# Fitting a Two-Helix Minibinder to a Bacterial Cyclic Nucleotide-Binding Domain

The surface covered here is built from helices and loops. Oily side chains and small residues line much of the helical part, so a binder helix can lie close against it. Around them sit polar and charged groups, including several arginines on the loops. A good binder has to satisfy both kinds of neighbor.

The target is a cyclic nucleotide-binding domain-containing protein from Bacteria. The structures and the binding outcomes described here all come from a computer model, and none has been measured in a laboratory.

Target sequence: MLMEEIELFKDLSPEFMNEVSSICREESYRKDQILFKRGDIAENLYILVEGCVSLFIRNGGSLNFTLEKPGRVFGWSSLVEPKRYTVTAECYEETKAIRIDTTRLEHVFDKHPREAYRIMKRLAGVVGQRLANCYEENVRSHAEGGKPSYG

Starting minibinder, 68 residues: MEELIKGFQEFAKEQLKLAKKAGSPRELMEILRTLLAAEDKLYEIMLEEQEKKKKKKKKKKKKKKKKK

Here is the predicted structure of the unmutated complex.
């Protein structure tokens, strides 16, 4: 996956993208591996490459979000105070993700304030729109009755 | 619960307007922090409501067993 194809990083300067790419780590995770837990100190941002990640507050609880599309970003609590994850991230299957240390990412932001501004604006838009649409997502999840049965 | 969800949706729309007008990365950081805090609070409230419903269902089943 090219970093330029990720919506968060679209149309940014080549210099910025080179620096971001240099701090990216592609990692593989096993099925049921926990990437981070709600309440943990948030040090990393993640970008889904392949597989499936479940985001939830309580294991076996009713509020789960599943990320399956390549390029989806999660773990953005690492960019804002108090830098604590608000959900637990668990791999539903074998998963590949790009991990970005946010202390290093903040260094890159300091060198490129215009690009940092654009990324932060896009991020606020994504989070704000998700919250603005929360009722419809909750209704849709209830109507479908949860996870499909696999046998 | 609908009134509460609408409140969070309206709050999010106001923050989106502020983000469009934000003149600095600091303003955007505060907007993002505020949105994440609101989202976390909404999720906690929704989880508490689901726990209340589960407890009510358990109490109703116990009352039916004790009706004899």
């Amino acid at each position: 996956m090219l970093m330029e194809e990720i919506e968060l990083f679209k149309d940014l300067s080549p210099e910025f993208m080179n620096e971001v790419s240099s701090i990216c780590r592609e990692e593989s995770y096993r099925k049921d591996q926990i990437l981070f837990k709600r309440g943990d100190i948030a040090e990393n941002l993640y970008i889904l490459v392949e597989g499936c990640v479940s985001l939830f507050i309580r294991n076996g609880g009713s509020l789960n979000f599943t990320l399956e599309k390549p390029g989806r970003v999660f773990g953005w609590s690492s960019l804002v105070e108090p830098k604590r994850y608000t959900v637990t991230a668990e791999c539903y299957e074998e998963t590949k993700a790009i991990r970005i240390d946010t202390t290093r990412l903040e260094h890159v932001f300091d060198k490129h304030p215009r690009e940092a501004y654009r990324i932060m604006k896009r991020l606020a838009g994504v989070v704000g729109q998700r919250l603005a649409n929360c009722y419809e997502e909750n209704v849709r999840s209830h109507a479908e009755g949860g996870k499909p049965s696999y046998g | 619960m609908e009134e509460l969800i609408k409140g969070f949706q309206e709050f999010a729309k106001e923050q989106l307007k502020l983000a469009k007008k934000a003149g600095s990365p600091r303003e955007l950081m505060e907007i993002l922090r505020t949105l994440l805090a609101a989202e976390d609070k909404l999720y906690e409230i929704m989880l508490e409501e689901q726990e209340k419903k589960k407890k009510k269902k358990k109490k109703k089943k116990k009352k039916k067993k004790k009706k004899k």

The starting binder is two helices joined by a short loop. In its modelled complex, helix 1 runs along target residues Gly125, Gly128, Leu131, Ala132 and Tyr135. Helix 2 covers Trp76, Val80, Tyr117, Met120, Leu123 and Val127, then reaches the loops. There, binder Asp40 and Glu44 form salt bridges with target Arg38, and binder Glu51 forms one with target Arg58. The helix ends in a long run of lysines.

This starting binder is the first baseline. Each design below changes one or two residues of the current baseline, and a mutation is kept only if the design is predicted to be an improvement.

## 1. Ala12 to Gly and Leu36 to Lys

What happens when a small residue in helix 1 becomes smaller still, while an oily residue in helix 2 becomes long and charged?

With Ala12 to Gly and Leu36 to Lys together, the design is predicted to bind about as tightly as the baseline, which stays as it is. Ala12 packs against target Leu131 and Ala132, and Gly12 makes only faint contact there. Leu36 packs on Trp76, Val80 and Val127. Lys36 gives up Val127 but keeps the other two, adds Ser77 and Thr86, and hydrogen-bonds to the backbone of Ser77, Val80, Pro82 and Arg84. Gains and losses may offset each other, but the pair cannot show what either mutation does alone.

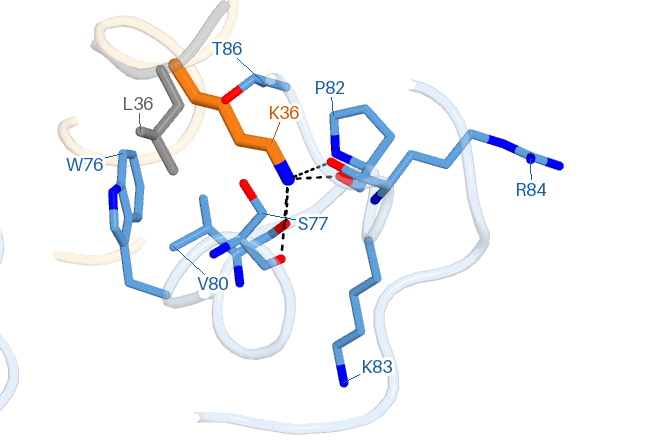
Close-up of Leu36 to Lys, with the old side chain in gray, the new one in orange, and target residues Trp76, Ser77, Val80, Pro82, Lys83, Arg84 and Thr86 in blue. Here and below, any dashes link polar atoms that lie close in one sampled model; only those that persist from model to model count as bonds in the text.

## 2. Leu28 to Phe

Leu28 sits near the start of helix 2. Does a bulkier, aromatic side chain suit this position?

Leu28 to Phe is expected to hurt binding, so the baseline is unchanged. Leu28 packs on target Tyr117, Met120 and Lys121. For the Phe28 version the model does not settle on a reliable placement, so its new contacts cannot be read. Phe is larger than Leu, and the space here may be too limited for it, though that is only an inference.

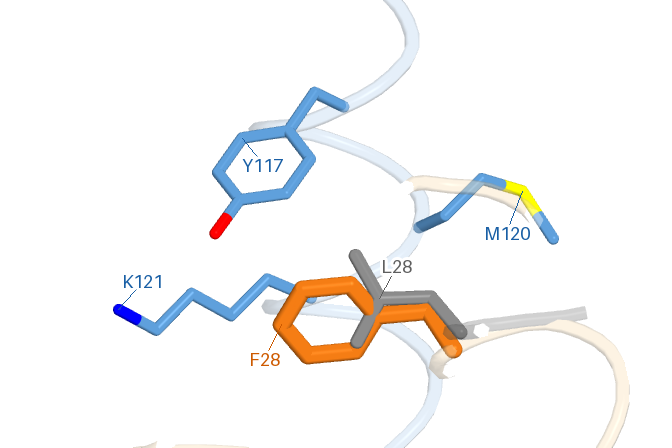
Close-up of Leu28 to Phe beside target residues Tyr117, Met120 and Lys121.

## 3. Ala12 to Tyr

Helix 1 carries a small alanine at position 12. What if it becomes a large aromatic residue with a hydroxyl group?

The design with Ala12 to Tyr is predicted to bind more weakly, and it is set aside. Ala12 lies against target Leu131 and Ala132, where a small side chain allows close packing. With Tyr12 the model again gives no dependable arrangement of the complex. The likeliest reason is size, since tyrosine is far bulkier than alanine.

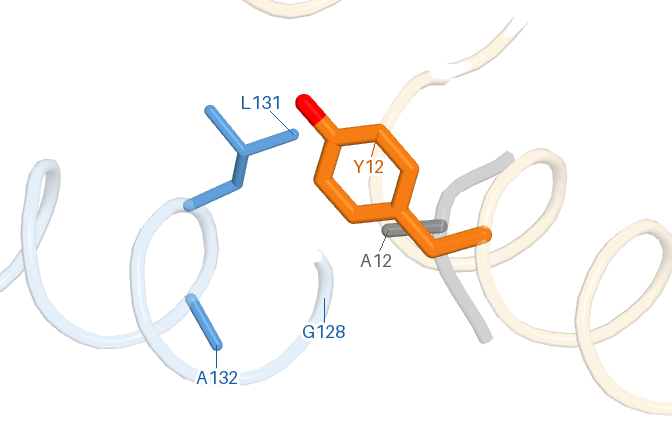
Close-up of Ala12 to Tyr beside target residues Gly128, Leu131 and Ala132.

## 4. Ala19 to Leu

Position 19 is near the end of helix 1, just before the loop. Is there something to gain from a larger oily side chain?

Ala19 to Leu is predicted to bind more tightly, and this design becomes the new baseline. Ala19 only grazes target Lys121 and Ala124, whereas Leu19 packs against both. Binder Leu32, across on helix 2, also picks up a contact with Ala124. The added oily surface probably fills space that alanine leaves open.

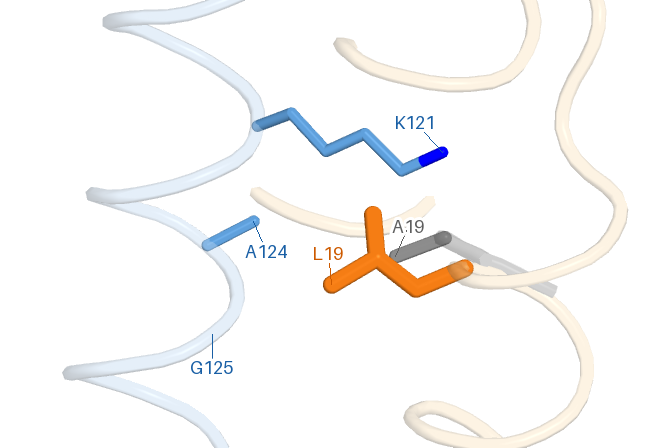
Close-up of Ala19 to Leu beside target residues Lys121, Ala124 and Gly125.

## 5. Ala12 to Tyr and Lys54 to Leu

On the baseline that now carries Leu19, how does Tyr12 fare when Lys54, at the beginning of the lysine run, also becomes leucine?

This pair, Ala12 to Tyr with Lys54 to Leu, is expected to hurt binding badly, and the baseline stands. Ala12 is in its usual place against target Leu131 and Ala132, while Lys54 has no steady partner on the target. No trustworthy placement emerges for either new side chain. The bulk of Tyr12 may again be a problem, but the share that belongs to Leu54 cannot be separated out.

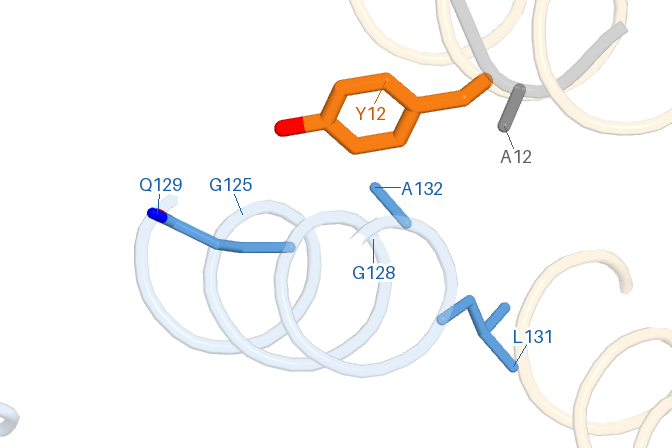
Close-up of Ala12 to Tyr beside target residues Gly125, Gly128, Gln129, Leu131 and Ala132.

## 6. Gln9 to Ser

Gln9 lies in the first half of helix 1. Can a shorter polar side chain do its job?

Gln9 to Ser is predicted to bind more tightly than the baseline, and it is carried forward. The side chain of Gln9 hydrogen-bonds to the backbone of target Ala132 and packs on the same residue, and Ser9 does both as well. The differences appear next door: binder Ile5 gains contacts with target Cys134 and Asn138, and binder Lys6 gains one with Tyr135. A smaller residue at position 9 may let its neighbors sit closer to the target.

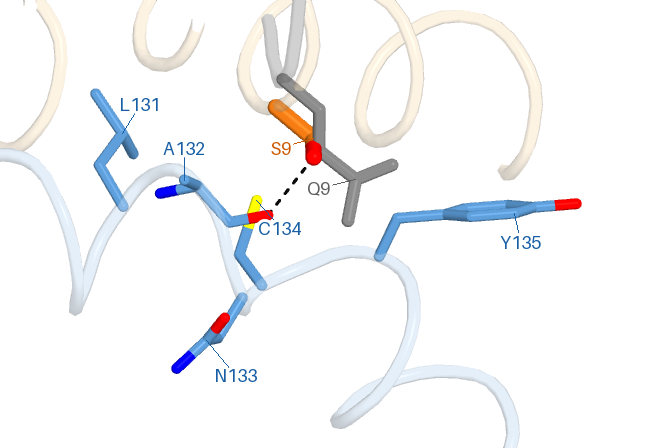
Close-up of Gln9 to Ser beside target residues Leu131, Ala132, Asn133, Cys134 and Tyr135.

## 7. Lys65 to Phe

What does an aromatic residue do in the lysine run near the end of helix 2?

With Lys65 to Phe, predicted binding is essentially unchanged, so the baseline is kept. Neither Lys65 nor Phe65 has a steady contact with the target. A swap from charged to oily matters little, it seems, where there is no target surface to meet it.

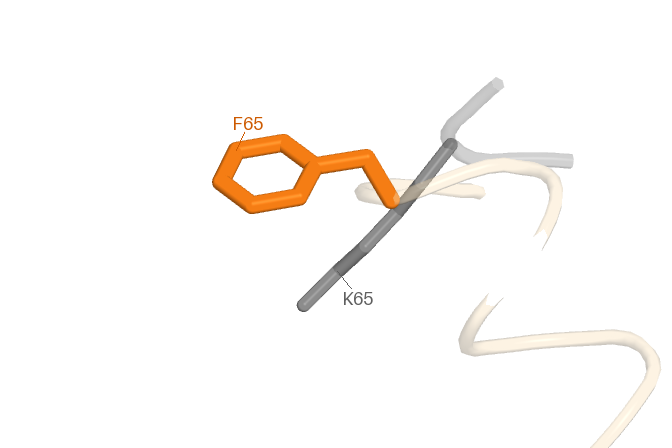
Close-up of Lys65 to Phe, with the old binder laid onto the new pose and no target residue close enough to be drawn.

## 8. Phe8 to Tyr

Phe8 is in helix 1. Does adding a hydroxyl group to its ring make a difference?

Phe8 to Tyr is expected neither to help nor to hurt, and the baseline remains. Phe8 lightly touches target Leu131 and Cys134, and Tyr8 keeps only the light touch on Leu131. The two side chains are similar in size and both aromatic, which fits such a small effect at the margin of the interface.

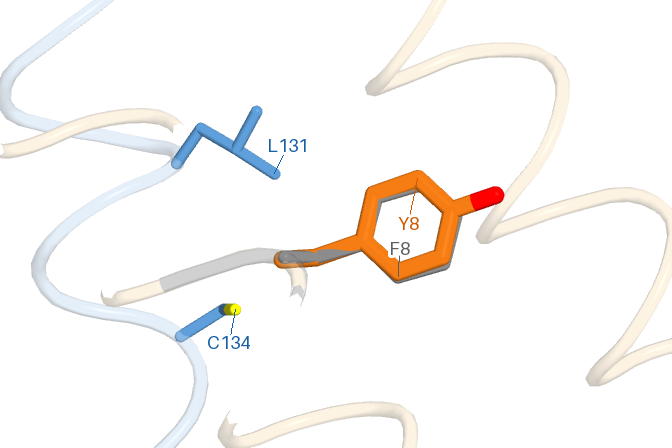
Close-up of Phe8 to Tyr beside target residues Leu131 and Cys134.

## 9. Leu42 to His

Around the middle of helix 2 sits Leu42. Can a polar ring take the place of its oily side chain?

The design with Leu42 to His is predicted to bind more weakly, and the mutation is dropped. Leu42 packs on target Cys134. His42 keeps that contact and adds one with Leu131, so a tally of neighbors does not explain the drop. Polarity may: histidine is a poorer match than leucine for an oily neighbor such as Leu131.

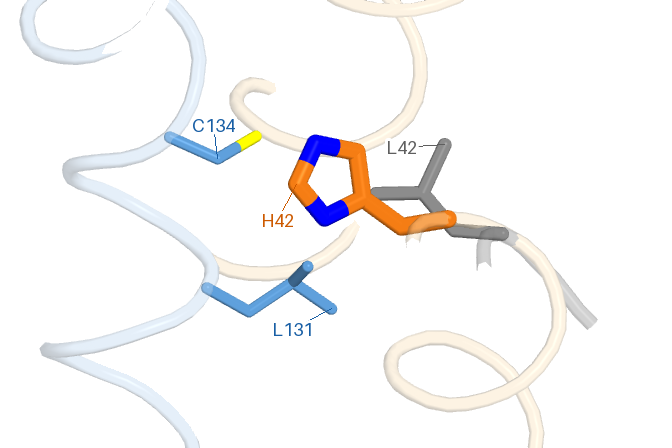
Close-up of Leu42 to His beside target residues Leu131 and Cys134.

## 10. Gly23 to Asp

Gly23 is in the loop between the helices. What does a negative charge bring here?

Gly23 to Asp leaves predicted binding about where it was, and the baseline does not move. Both Gly23 and Asp23 make only slight contact with target Tyr117. Next to it, the backbone of binder Ala22 gains a hydrogen bond to target Lys121, yet this brings no visible benefit. The contacts do not show why.

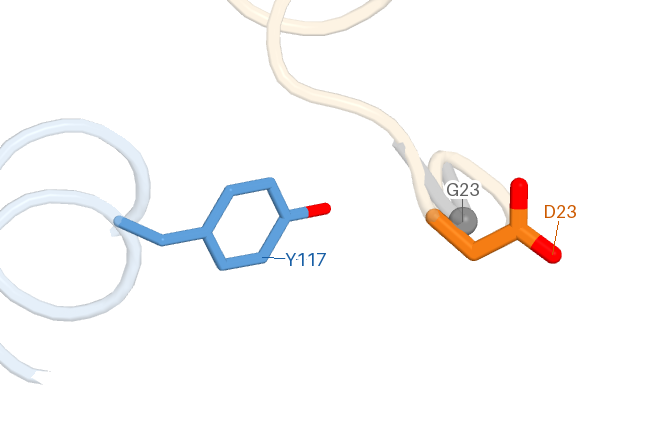
Close-up of Gly23 to Asp beside target residue Tyr117.

## 11. Leu28 to Val and Leu36 to Lys

Two leucines of helix 2 change together, one to a smaller oily residue and one to a long charged one. How does the baseline respond?

Leu28 to Val combined with Leu36 to Lys is expected to help, and the design becomes the baseline. Val28 keeps all three of Leu28's target neighbors: Tyr117, Met120 and Lys121. Lys36 trades Leu36's contact with Val127 for one with Ser77, stays on Trp76 and Val80, and hydrogen-bonds to the backbone of Ser77, Val80 and Pro82. The backbone of Ala22 also gains a hydrogen bond to Lys121. Those new polar contacts are a plausible source of the gain, but the credit belongs to the pair, because neither mutation is tested alone.

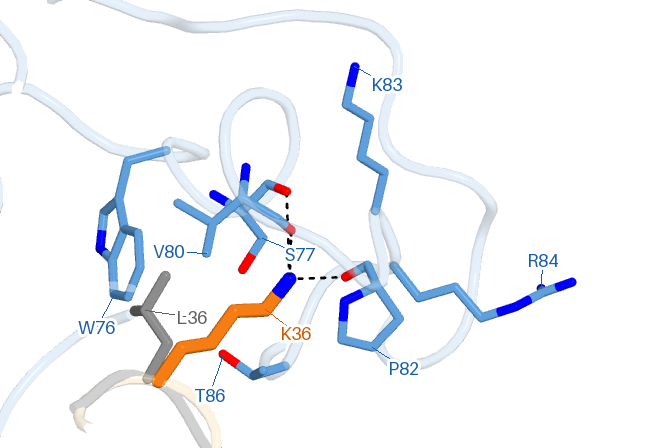
Close-up of Leu36 to Lys beside target residues Trp76, Ser77, Val80, Pro82, Lys83, Arg84 and Thr86.

## 12. Lys67 to Phe and Lys68 to Glu

What if the last two residues of the binder change, one to an aromatic and one to the opposite charge?

Lys67 to Phe with Lys68 to Glu makes no real difference to predicted binding, so the baseline carries on. None of the four side chains, old or new, has a steady contact with the target. With nothing to press against, their chemistry probably counts for little.

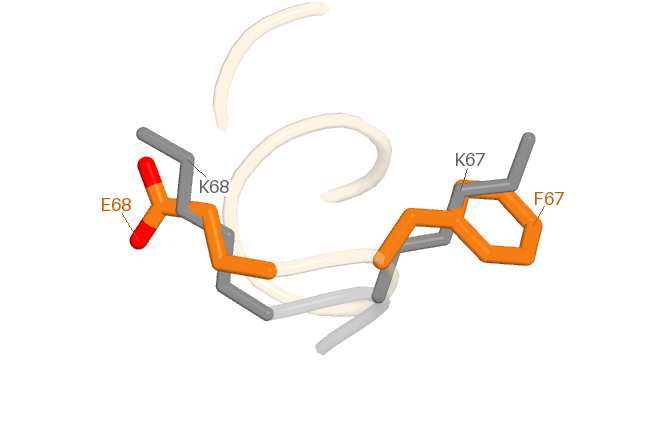
Close-up of Lys67 to Phe and Lys68 to Glu, with no target residue close enough to be drawn.

## 13. Arg33 to Ala

Arg33 is in the first half of helix 2. How much does its long side chain matter?

Arg33 to Ala is predicted to bind more weakly, and Arg33 stays in the baseline. Arg33 packs on target Val80, and the much shorter Ala33 scarcely reaches it. Binder Lys36 also loses its hydrogen bonds to the backbone of Ser77 and Pro82. A salt bridge appears between binder Glu39 and target Arg130, but it does not make up the difference. The loss of side-chain length at position 33 is a likely cause.

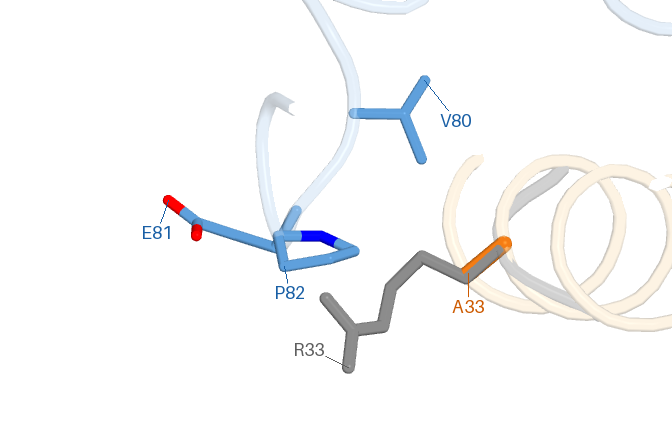
Close-up of Arg33 to Ala beside target residues Val80, Glu81 and Pro82.

## 14. Lys66 to Gln

Does it matter if one lysine of the tail loses its charge but stays polar?

Lys66 to Gln is predicted to bind just as well as the baseline, no better and no worse, so nothing is carried forward. Neither Lys66 nor Gln66 has a lasting contact with the target. Removing one positive charge this far from the interface appears to be neutral.

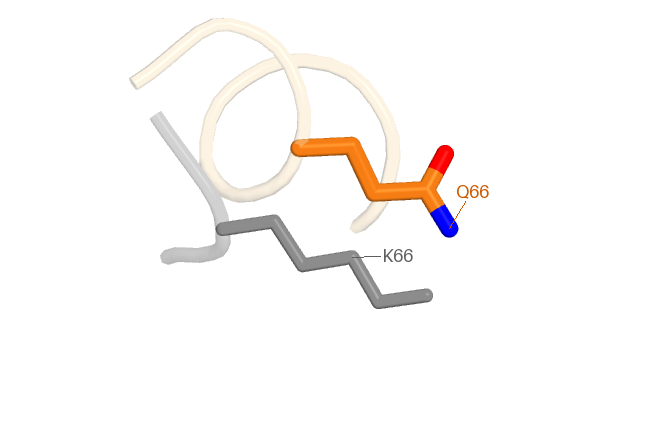
Close-up of Lys66 to Gln, with the old binder laid onto the new pose and no target residue close enough to be drawn.

## 15. Lys63 to Phe

A little earlier in the tail, is Lys63 any more sensitive to an aromatic replacement?

Lys63 to Phe has no appreciable effect on predicted binding, and the baseline is retained. Lys63 makes no steady contact with the target, and neither does Phe63. An oily ring needs a surface to pack on, and the model shows none here.

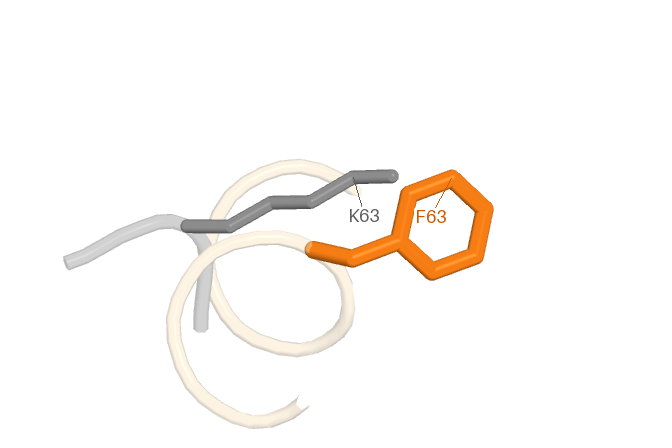
Close-up of Lys63 to Phe, with no target residue close enough to be drawn.

## 16. Lys36 to Glu

Position 36 now holds a lysine. What if its charge is reversed?

Lys36 to Glu is expected to hurt binding, and the baseline keeps its lysine. Lys36 packs on target Trp76, Ser77 and Val80 and hydrogen-bonds to the backbone of Ser77, Val80 and Pro82. Glu36 holds on to Ser77, through packing and a hydrogen bond, and touches Thr86, but the rest is gone. Binder Glu2 also loses its contact with Tyr135, while Glu39 gains a salt bridge with Arg130. Glutamate is shorter than lysine, which may explain its narrower reach.

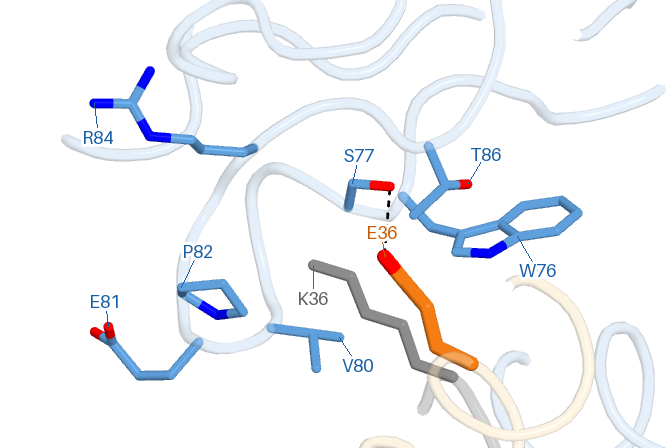
Close-up of Lys36 to Glu beside target residues Trp76, Ser77, Val80, Glu81, Pro82, Arg84 and Thr86.

## 17. Lys65 to Phe, on the newer baseline

The baseline has changed since Phe65 was first tried. Does the same mutation behave differently now?

Lys65 to Phe is again predicted to leave binding level with the baseline, which is kept. Position 65 still has no steady target contact with either side chain. The changes made elsewhere in the binder give Phe65 nothing new to pack against.

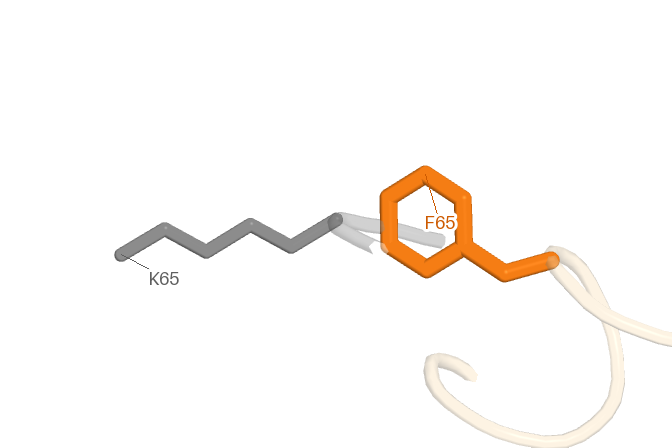
Close-up of Lys65 to Phe on the newer baseline, with the old binder laid onto the new pose and no target residue close enough to be drawn.

## 18. Ala12 to Gly

Here Gly12 is tested on its own. What does removing alanine's small side chain do?

Ala12 to Gly is predicted to bind about as tightly as the baseline, so Ala12 stays. Its packing on target Leu131 and Ala132 fades to a light touch. In return, binder Phe8 packs on Leu131 and binder Leu35 on Val127. These small shifts may balance, which would fit a side chain as small as alanine's.

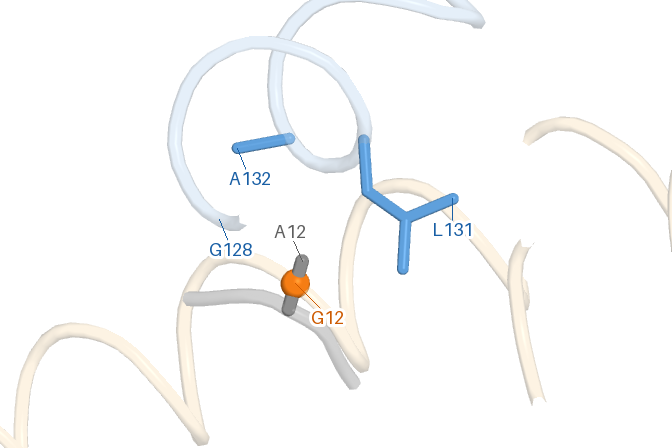
Close-up of Ala12 to Gly beside target residues Gly128, Leu131 and Ala132.

## The final design

The best design is the baseline that emerges from design 11. It differs from the starting binder by Gln9 to Ser, Ala19 to Leu, Leu28 to Val and Leu36 to Lys, and it is predicted to bind far more tightly than that starting point.

Final sequence: MEELIKGFSEFAKEQLKLLKKAGSPREVMEILRTLKAAEDKLYEIMLEEQEKKKKKKKKKKKKKKKKK

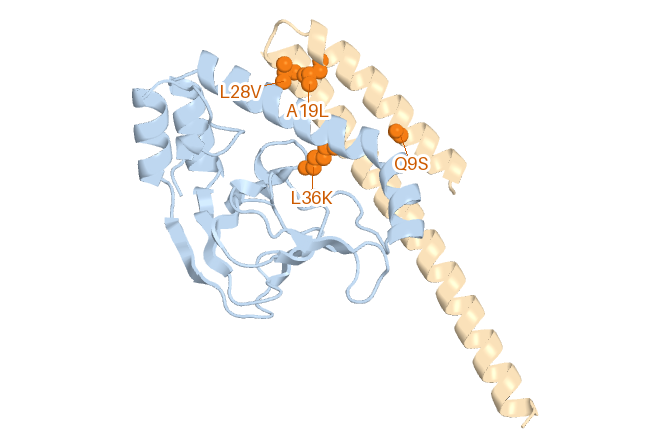
The whole final complex, with the target in pale blue, the binder in pale orange, and the side chains that differ from the start shown as orange spheres.

## What this target wants from a binder

Along helix 1, the predictions favor small residues where the helix lies close to the target. Position 12 tolerates alanine or glycine beside Leu131 and Ala132, while tyrosine does poorly both times it appears, once alongside another mutation. At position 9, serine keeps the hydrogen bond to the backbone of Ala132 and is predicted to beat glutamine. Position 19 is different: leucine does better than alanine against Lys121 and Ala124.

Along helix 2, position 28 calls for a modest oily side chain facing Tyr117, Met120 and Lys121. Leucine serves, valine belongs to a successful pair, and phenylalanine is disfavored. Position 42 favors leucine over histidine, and position 33 favors a long arginine over alanine near Val80. At position 36, lysine is favored over glutamate beside Trp76, Ser77 and Val80. Whether lysine beats the original leucine is less certain, since that swap is only ever made together with another mutation.

Other contacts in the final model are worth keeping, though no design tests them. Asp40 and Glu51 of the binder form salt bridges with target Arg38 and Arg58, and Gln50 hydrogen-bonds to Ser62. Lys54 sits near Arg58, a pairing of like charges, but its only replacement comes together with Tyr12, so its effect remains open.

Phe8 and Gly23, at the margins, accept the single changes tried. The lysine tail, at positions 63 and 65 to 68, accepts aromatic, neutral or negative replacements with no predicted gain. The predictions therefore favor spending effort where the helices meet the target: small or modest oily residues in close quarters, long polar ones where they can reach the backbone, and no bulky aromatics at positions 12 and 28.